The target is hydrogenase maturation protease, from bacteria.

Target sequence: MSSPTALSKPVLVVCIGNALIADDGVGVAIFERLSALALPAHVEVKRVGVAGLALLDEMNGEDTLIVVDAVRLGAAPGTIHVLEWDELPEREGRPVSVHGIGVQQVVELGRCLYPERTPRHVVLVGVEGTCFNRLGEGLSAEVEEAVEGAKNAVLDCARRSAG

Starting minibinder sequence: SRFRFRSPDGGDPDQLRRVAEIIRSFWKMEKGASPDLLMAMTPEEREEFRSTLERVKERFEELAAR

The predicted pose of the binder on its target:
């Protein structure tokens, strides 16, 4: 009844983005791929809108948070980044979020304002995008080609965090 | 200042100041969001954003008043 699940540490996967805004839709595409799978009972996948602030309402003290989002970190479009939150580049004049509100800032708010609800282990699975401001456009070819790999990176992170 | 930071040596005065800056940044975005960003949100999403931000500000003010 509960023995294997009782030993597994809860993992929350939050996919961020808006399918109507070009490469900002990659999180939605990854969410759709993950939602089609039979995920382990300790892994929950949710989608949060482009602003990311609703993440504060979704976190509930899970051991690990995996954030899935489009990023602009200076790599080639379609590059898949798997980064520990404390290893993220802080400031090189380029925000992580293309809308001026970054998930990094939301997690920082959570750690200060709601520490009991904010997971202490946070991983970013980010896909480098090239276009974030064209309404009505789908993913660029490079980003679309990265969706399956990014999904697999999320699954790998969730598996490692269970142990 | 309006936000008092408790600052024992080794504490987090910079953390509280940084959080205050983040909250102000979210408020500026909510009030001055570009038309492109506003078009990305439904009216319901914008109201939820504003409501959440008000709760965040209230929580911060409670902590900063200590």
């Amino acid at each position: 009844m509960s023995s294997p699940t009782a030993l597994s540490k809860p993992v929350l996967v939050v996919c961020i983005g808006n399918a109507l805004i070009a490469d900002d839709g990659v999180g939605v595409a990854i969410f759709e791929r993950l939602s089609a799978l039979a995920l382990p009972a300790h892994v929950e996948v949710k989608r949060v809108g482009v602003a990311g602030l609703a993440l504060l309402d979704e976190m509930n003290g899970e051991d690990t948070l995996i954030v899935v989002d489009a990023v602009r970190l200076g790599a080639a479009p379609g590059t898949i980044h798997v980064l520990e939150w404390d290893e993220l580049p802080e400031r090189e004049g380029r925000p992580v979020s293309v809308h001026g509100i970054g998930v990094q800032q939301v997690v920082e708010l959570g750690r200060c304002l709601y520490p009991e609800r904010t997971p202490r282990h946070v991983v970013l699975v980010g896909v480098e995008g090239t276009c974030f401001n064209r309404l009505g456009e789908g993913l660029s070819a490079e980003v679309e080609e990265a969706v399956e790999g990014a999904k697999n990176a999320v699954l790998d992170c969730a598996r490692r965090s269970a142990g | 200042s309006r936000f008092r930071f408790r600052s024992p040596d080794g504490g987090d005065p910079d953390q509280l100041r940084r959080v205050a800056e983040i909250i102000r940044s979210f408020w500026k975005m909510e009030k001055g969001a570009s038309p492109d960003l506003l078009m990305a949100m439904t009216p319901e999403e914008r109201e939820e954003f504003r409501s959440t931000l008000e709760r965040v500000k209230e929580r911060f003010e409670e902590l900063a008043a200590r």

All the structures and binding effects here are computed predictions, and none has been measured.

## Mutant 1

What do the binder mutations R18M, R55Y and L63Q do to predicted binding?

Result: They weaken it greatly. In the starting design, binder R18 and R55 form salt bridges with target E108 and D57, while binder L63 rests against target L113. The mutant has no reliably modelled placement on the target. Losing both charge pairs and a hydrophobic contact is a plausible cause, so the starting sequence remains the working design.

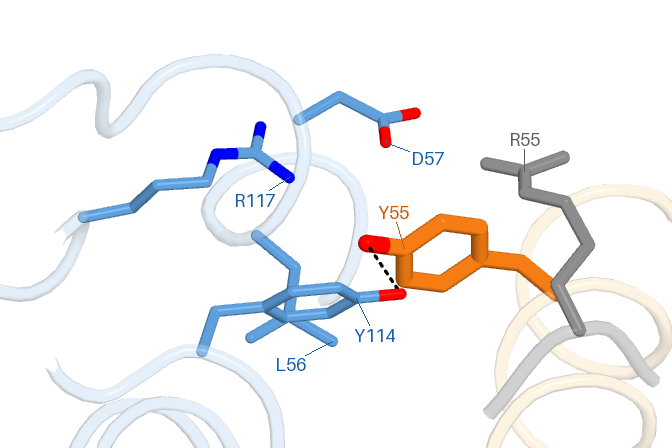
Binder R55Y near target L56, D57, Y114 and R117, with the old side chain in gray, the new one in orange and target residues in blue. Here and below, any dashes link polar atoms that lie close in one sampled model; the text follows the consensus of the predictions, so the two can differ.

## Mutant 2

If we make R18Y, R59V and L63V, do we lose affinity?

Result: Yes, predicted affinity falls sharply. Binder R59 normally hydrogen bonds to the backbone of target L113 and lies against target L113 and Y114. Valine's side chain cannot make that bond, tyrosine lacks the charge that pairs with target E108, and binder V63 has less reach than leucine. Any of these could matter, but the mutant yields no dependable complex to inspect.

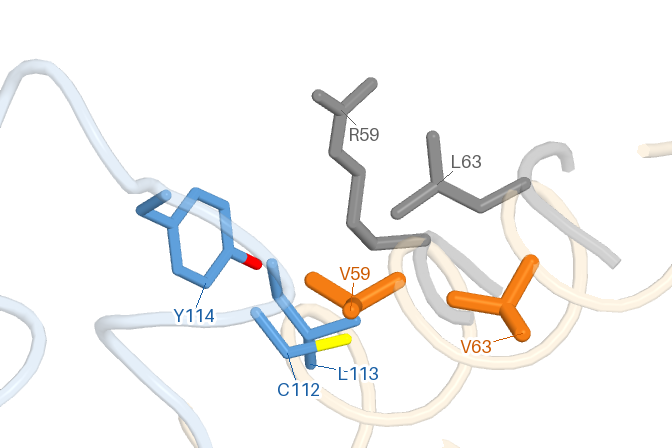
Binder R59V and L63V, overlaid on the working design's pose beside target C112, L113 and Y114.

## Mutant 3

What do L16R and R59I do to the strength of the complex?

Result: They are predicted to weaken it severely. Binder L16 only grazes target C112 in the working design, and the mutant's placement is again uncertain. Both hydrophobic replacements of binder R59 come with large losses, which suggests that its hydrogen bond matters, though neither is tested alone.

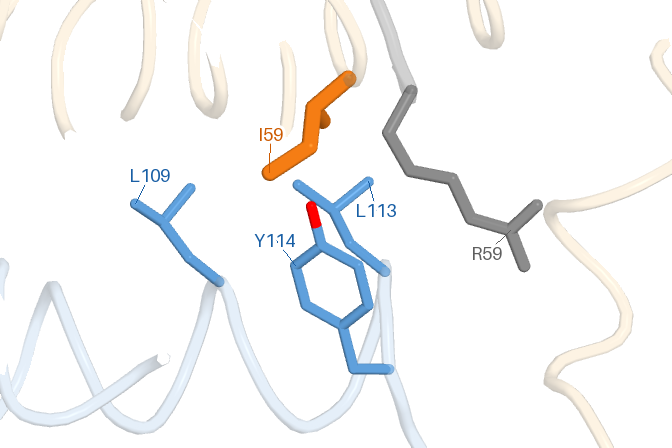
Binder R59I, overlaid on the working design's pose near target L109, L113 and Y114.

## Mutant 4

Do F5Y and M29I strengthen how the binder holds onto the target?

Result: Yes, predicted binding strengthens. Binder position 29 sits against target I101 before and after, and the stiffer, branched isoleucine may suit that hydrophobic neighbour better. Neither aromatic residue at binder position 5 makes a lasting contact here, and binder M39 loses touch with target L135, so the contacts do not clearly explain the gain. Both mutations enter the working design.

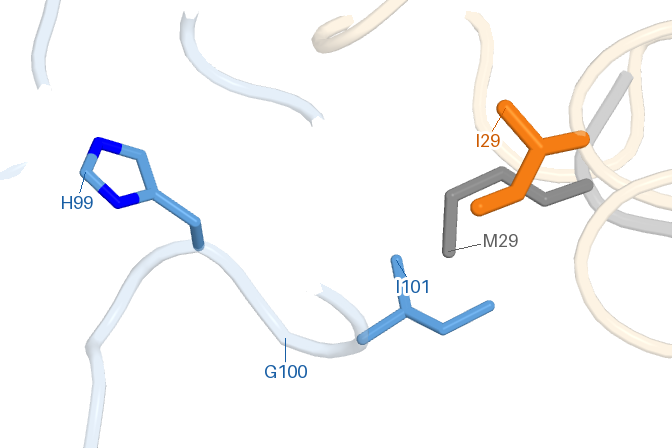
Binder M29I beside target H99, G100 and I101.

## Mutant 5

If the binder carried S1T, S7Y and M41F, would its binding get stronger?

Result: No, it is predicted to become much weaker instead. Binder positions 1 and 7 have no stable contact in either version. Binder M41 brushes target A51, whereas F41 presses against target V50. That new contact does not explain the loss, although a bulky ring might strain this binder loop.

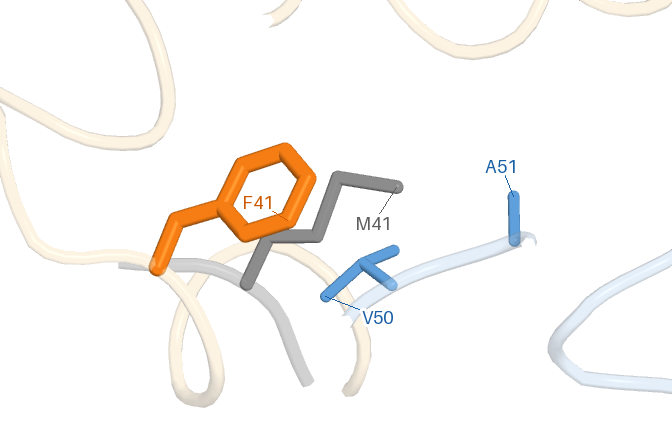
Binder M41F next to target V50 and A51.

## Mutant 6

What do P8L, E48R and K57I do to predicted binding?

Result: They strengthen it. E48, on the binder's third helix, holds a negative charge close to the similarly charged target D57. R48 instead forms salt bridges with target D57 and E58 and rests on target A54. Turning repulsion into attraction is the likeliest explanation, though it is not isolated.

Binder L8 lightly touches target C112 and L113, and binder position 57 stays out of steady contact. Elsewhere, binder E45 gains a salt bridge with target R47, binder R18 and T52 settle against target E108 and D57 respectively, and binder V56 eases off target L113. All three mutations are kept.

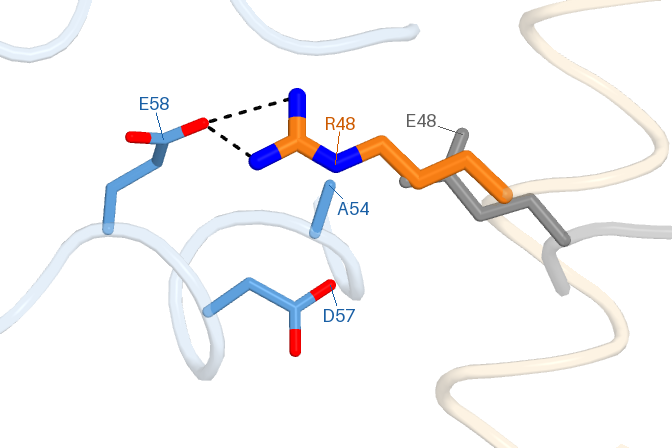
Binder E48R beside target A54, D57 and E58.

## Mutant 7

If we make S7M, V19L and T52D, do we lose affinity?

Result: Yes, computed affinity drops steeply. In the working design, binder S7 skims target C112 and P115, and binder V19 leans on target C112. Binder T52 touches target L53 and hydrogen bonds to target D57. An aspartate there would put two negative charges together, a likely liability, but the mutant has no trustworthy pose to confirm this.

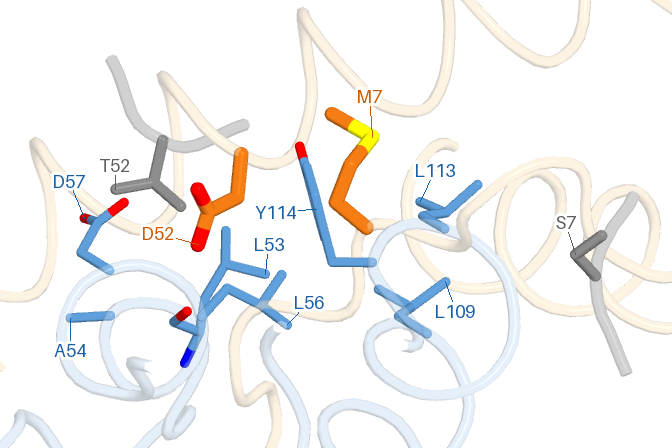
Binder T52D and S7M, overlaid on the working design's pose with target residues including L53, D57 and L113.

## Mutant 8

What do M41R, R48K and F49V do to the strength of the complex?

Result: The modelled complex becomes far weaker. Binder K48 keeps the salt bridge with target D57 but loses target E58 and A54. Binder F49 covers target A51 and L53, while the smaller valine scarcely reaches the latter. Binder R41 now meets target V50, and binder L37 loses its contact there. The thinner contacts along the third helix may well contribute, but so may the loop mutation.

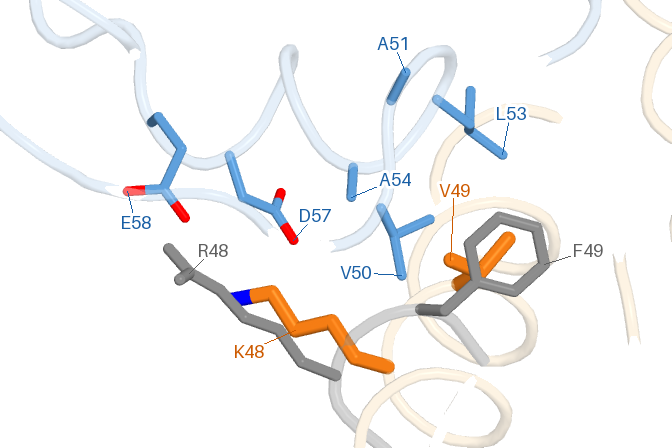
Binder R48K and F49V near target A51, L53, A54, D57 and E58.

## Mutant 9

Do S7R, G11N and R66Q strengthen the binder's hold on the target?

Result: Yes, the predicted hold is stronger. In the binder's N-terminal loop, S7 only brushes target C112 and P115, while the longer R7 lies against that proline. Binder positions 11 and 66 have no persistent contact before or after, and binder Q15 loses its contact with target C112. The arginine's reach may account for the gain, and all three mutations join the working design.

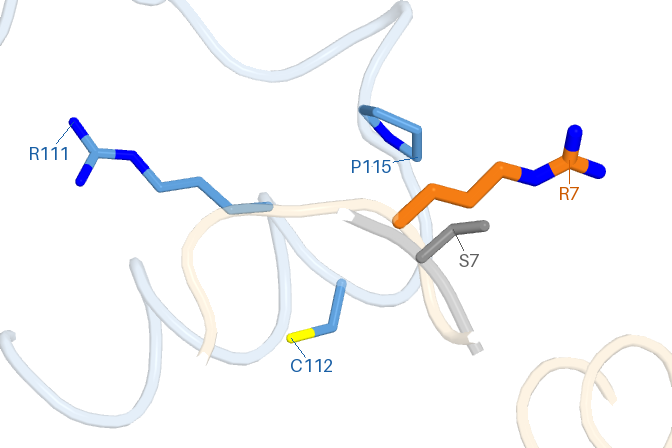
Binder S7R alongside target R111, C112 and P115.

## Mutant 10

If the binder carried K31Q and A40L, would its binding get stronger?

Result: No, predicted binding stays about the same. A40, on the binder's second helix, makes a backbone hydrogen bond to target N18, whereas L40 nestles against target I21 and V50. Binder position 31 has no steady partner either way, and the salt bridge from binder E45 to target R47 disappears. Gains and losses may cancel, and neither mutation is kept.

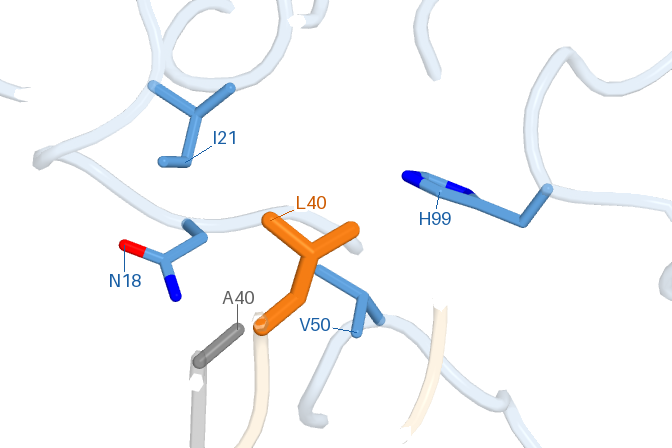
Binder A40L among target N18, I21, V50 and H99.

## Mutant 11

What do D14A, S25Y and V56A do to binding?

Result: Nothing notable; computed binding holds steady. Binder position 14 remains without a partner, and binder position 25 touches target I101 as either serine or tyrosine. Binder V56 makes only glancing contacts, and alanine keeps those with target L56, L113 and Y114 while losing L109. Binder L8 and F26 also slip off target L113 and I101 respectively, with no evident net cost. The working design is unchanged.

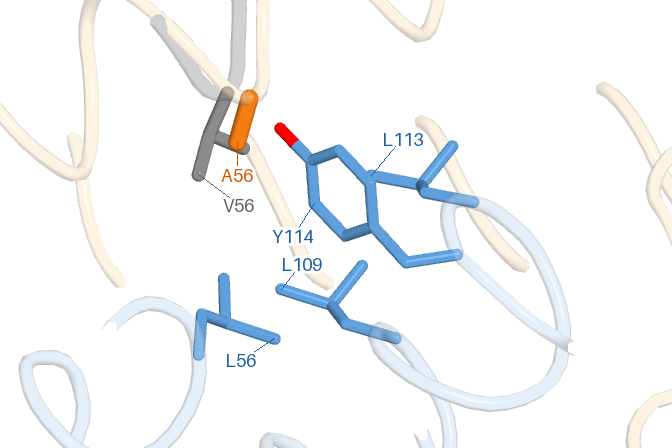
Binder V56A near target L56, L109, L113 and Y114.

## Mutant 12

If we make M39A and V56A, do we lose affinity?

Result: No, predicted affinity is kept. Binder M39 has no stable contact to give up, and binder A56 again just grazes the target, while binder L8 again loses target L113. Both trimmed side chains appear to contribute little. With no gain, the mutations are set aside.

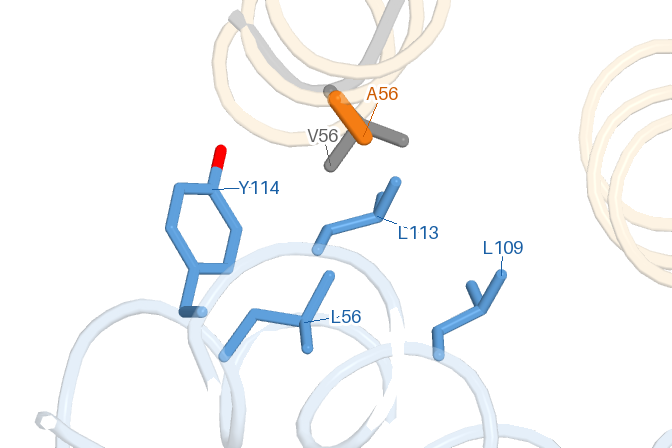
Binder V56A with target L56, L109, L113 and Y114.

## Mutant 13

What do F3K and V19L do to the strength of the complex?

Result: Nothing notable is predicted. Binder position 3 makes no lasting contact in either form, and binder L19 touches target C112 just as valine does. Binder Y5 and I23 gain contacts with target E108 and L109 respectively, while binder F49 loses target A51. Neither mutation is kept, but the tolerance of V19L here points toward T52D or S7M as the trouble in mutant 7.

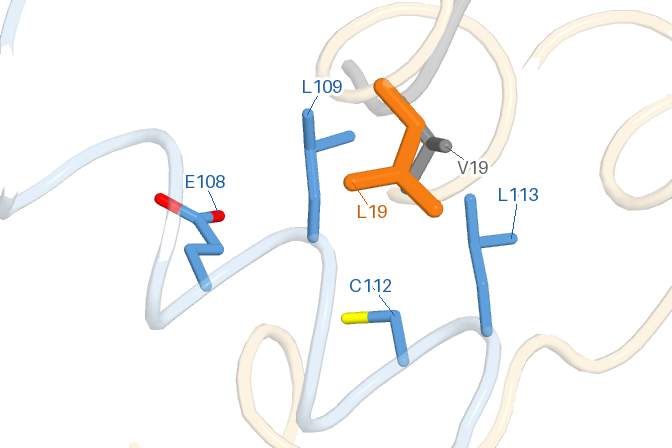
Binder V19L near target E108, L109, C112 and L113.

## Mutant 14

Do Y5D and R48M strengthen how the binder holds onto the target?

Result: No, predicted binding gets much weaker. In the working design, binder Y5 now rests on target R111. Aspartate loses that contact, though binder F3 takes it up. Uncharged M48 gives up target A54 and the salt bridges with target D57 and E58, and binder E45 also parts from target R47. This fits the idea that the acidic patch favors arginine, although Y5D may share the blame.

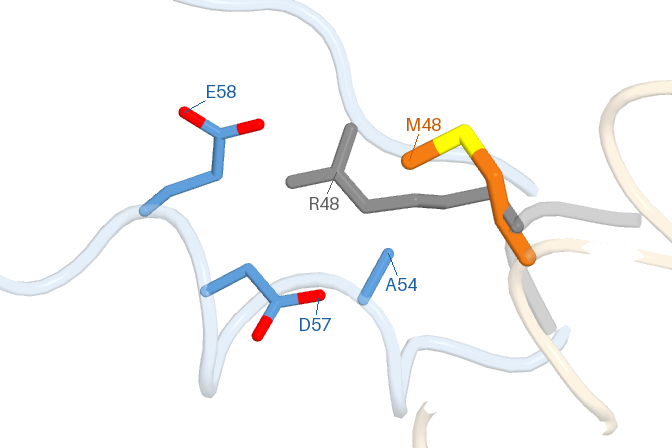
Binder R48M near target A54, D57 and E58.

## Mutant 15

If the binder carried L8M, R18Q and F26M, would its binding get stronger?

Result: No, it is expected to weaken instead. Binder M8 preserves the backbone-to-backbone hydrogen bond that L8 now makes with target C112. Binder Q18, however, loses the salt bridge with target E108, and binder M26 keeps target L53, I101 and L109 but misses V106. These two losses are plausible causes.

Elsewhere, binder L37 gains target A51, but binder I22, E45 and L53 lose target E108, R47 and L53 respectively.

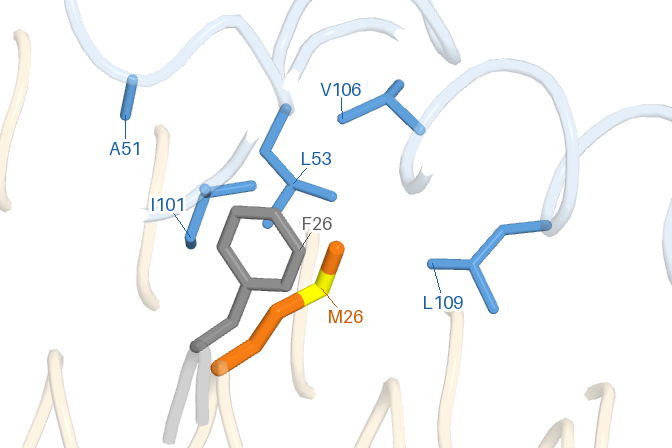
Binder F26M among target A51, L53, I101, V106 and L109.

## Mutant 16

What do R18A, F26Y and I29L do to predicted binding?

Result: They weaken it drastically. Alanine cannot pair with target E108, tyrosine would bring a hydroxyl into the hydrophobic patch around binder F26, and leucine reshapes the side chain facing target I101. The lost charge and a buried polar group are reasonable suspects, but the mutant's pose is too uncertain to tell.

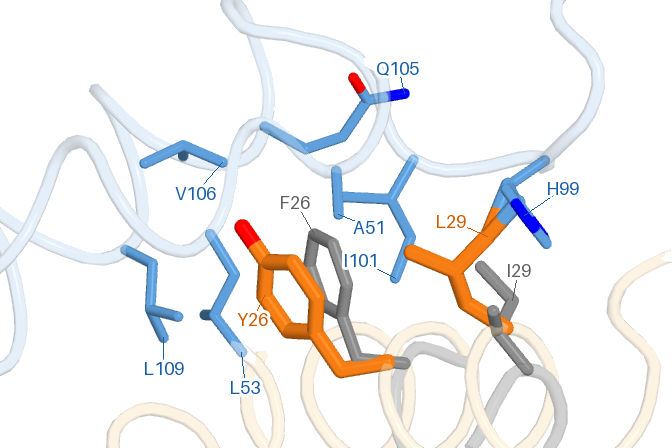
Binder F26Y and I29L with target residues including L53, I101, V106 and L109.

## The final design

The best design is mutant 9, which carries F5Y, S7R, P8L, G11N, M29I, E48R, K57I and R66Q. It is predicted to bind far better than the starting design, with a confidently modelled interface.

Final sequence: SRFRYRRLDGNDPDQLRRVAEIIRSFWKIEKGASPDLLMAMTPEERERFRSTLERVIERFEELAAQ

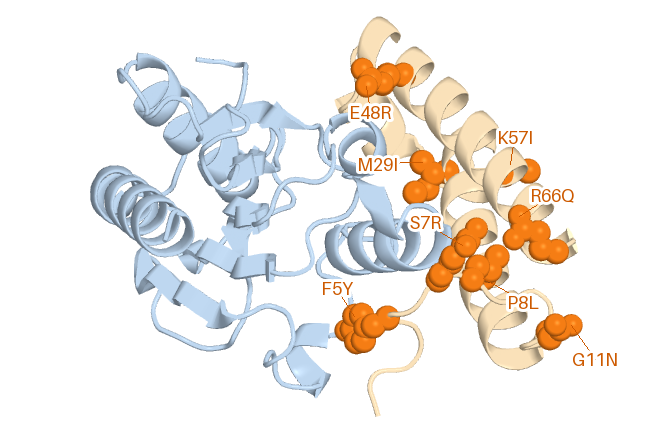
The whole final complex, with the target in pale blue, the binder in pale orange and side chains that differ from the start as orange spheres.

## What this target wants

Because every mutant combines mutations, the preferences at single positions are inferences. The predictions favor a hydrophobic centre, with binder F26 against target L53, I101, V106 and L109, and binder F49 against target A51 and L53. Around them, binder I22, I29 and L63 supply aliphatic contacts with target L109, I101 and L113 respectively.

They also favor arginines facing the target's acids: binder R48 at target D57 and E58, binder R55 at target D57, and binder R18 at target E108. Hydrogen bonds run from binder T52 to target D57 and from binder R59 to the backbone of target L113. In the binder's N-terminal loop, Y5, R7 and L8 reach target R111, P115 and C112 respectively.

The predictions argue against acids at binder positions 48 and 52, replacing the arginines at 18, 48, 55 or 59, shrinking F26 or F49, and adding a hydroxyl to F26. Both replacements of binder M41 also accompany large predicted losses. Binder positions 3, 14, 31, 39 and 56 make little or no contact and appear to tolerate the substitutions tried.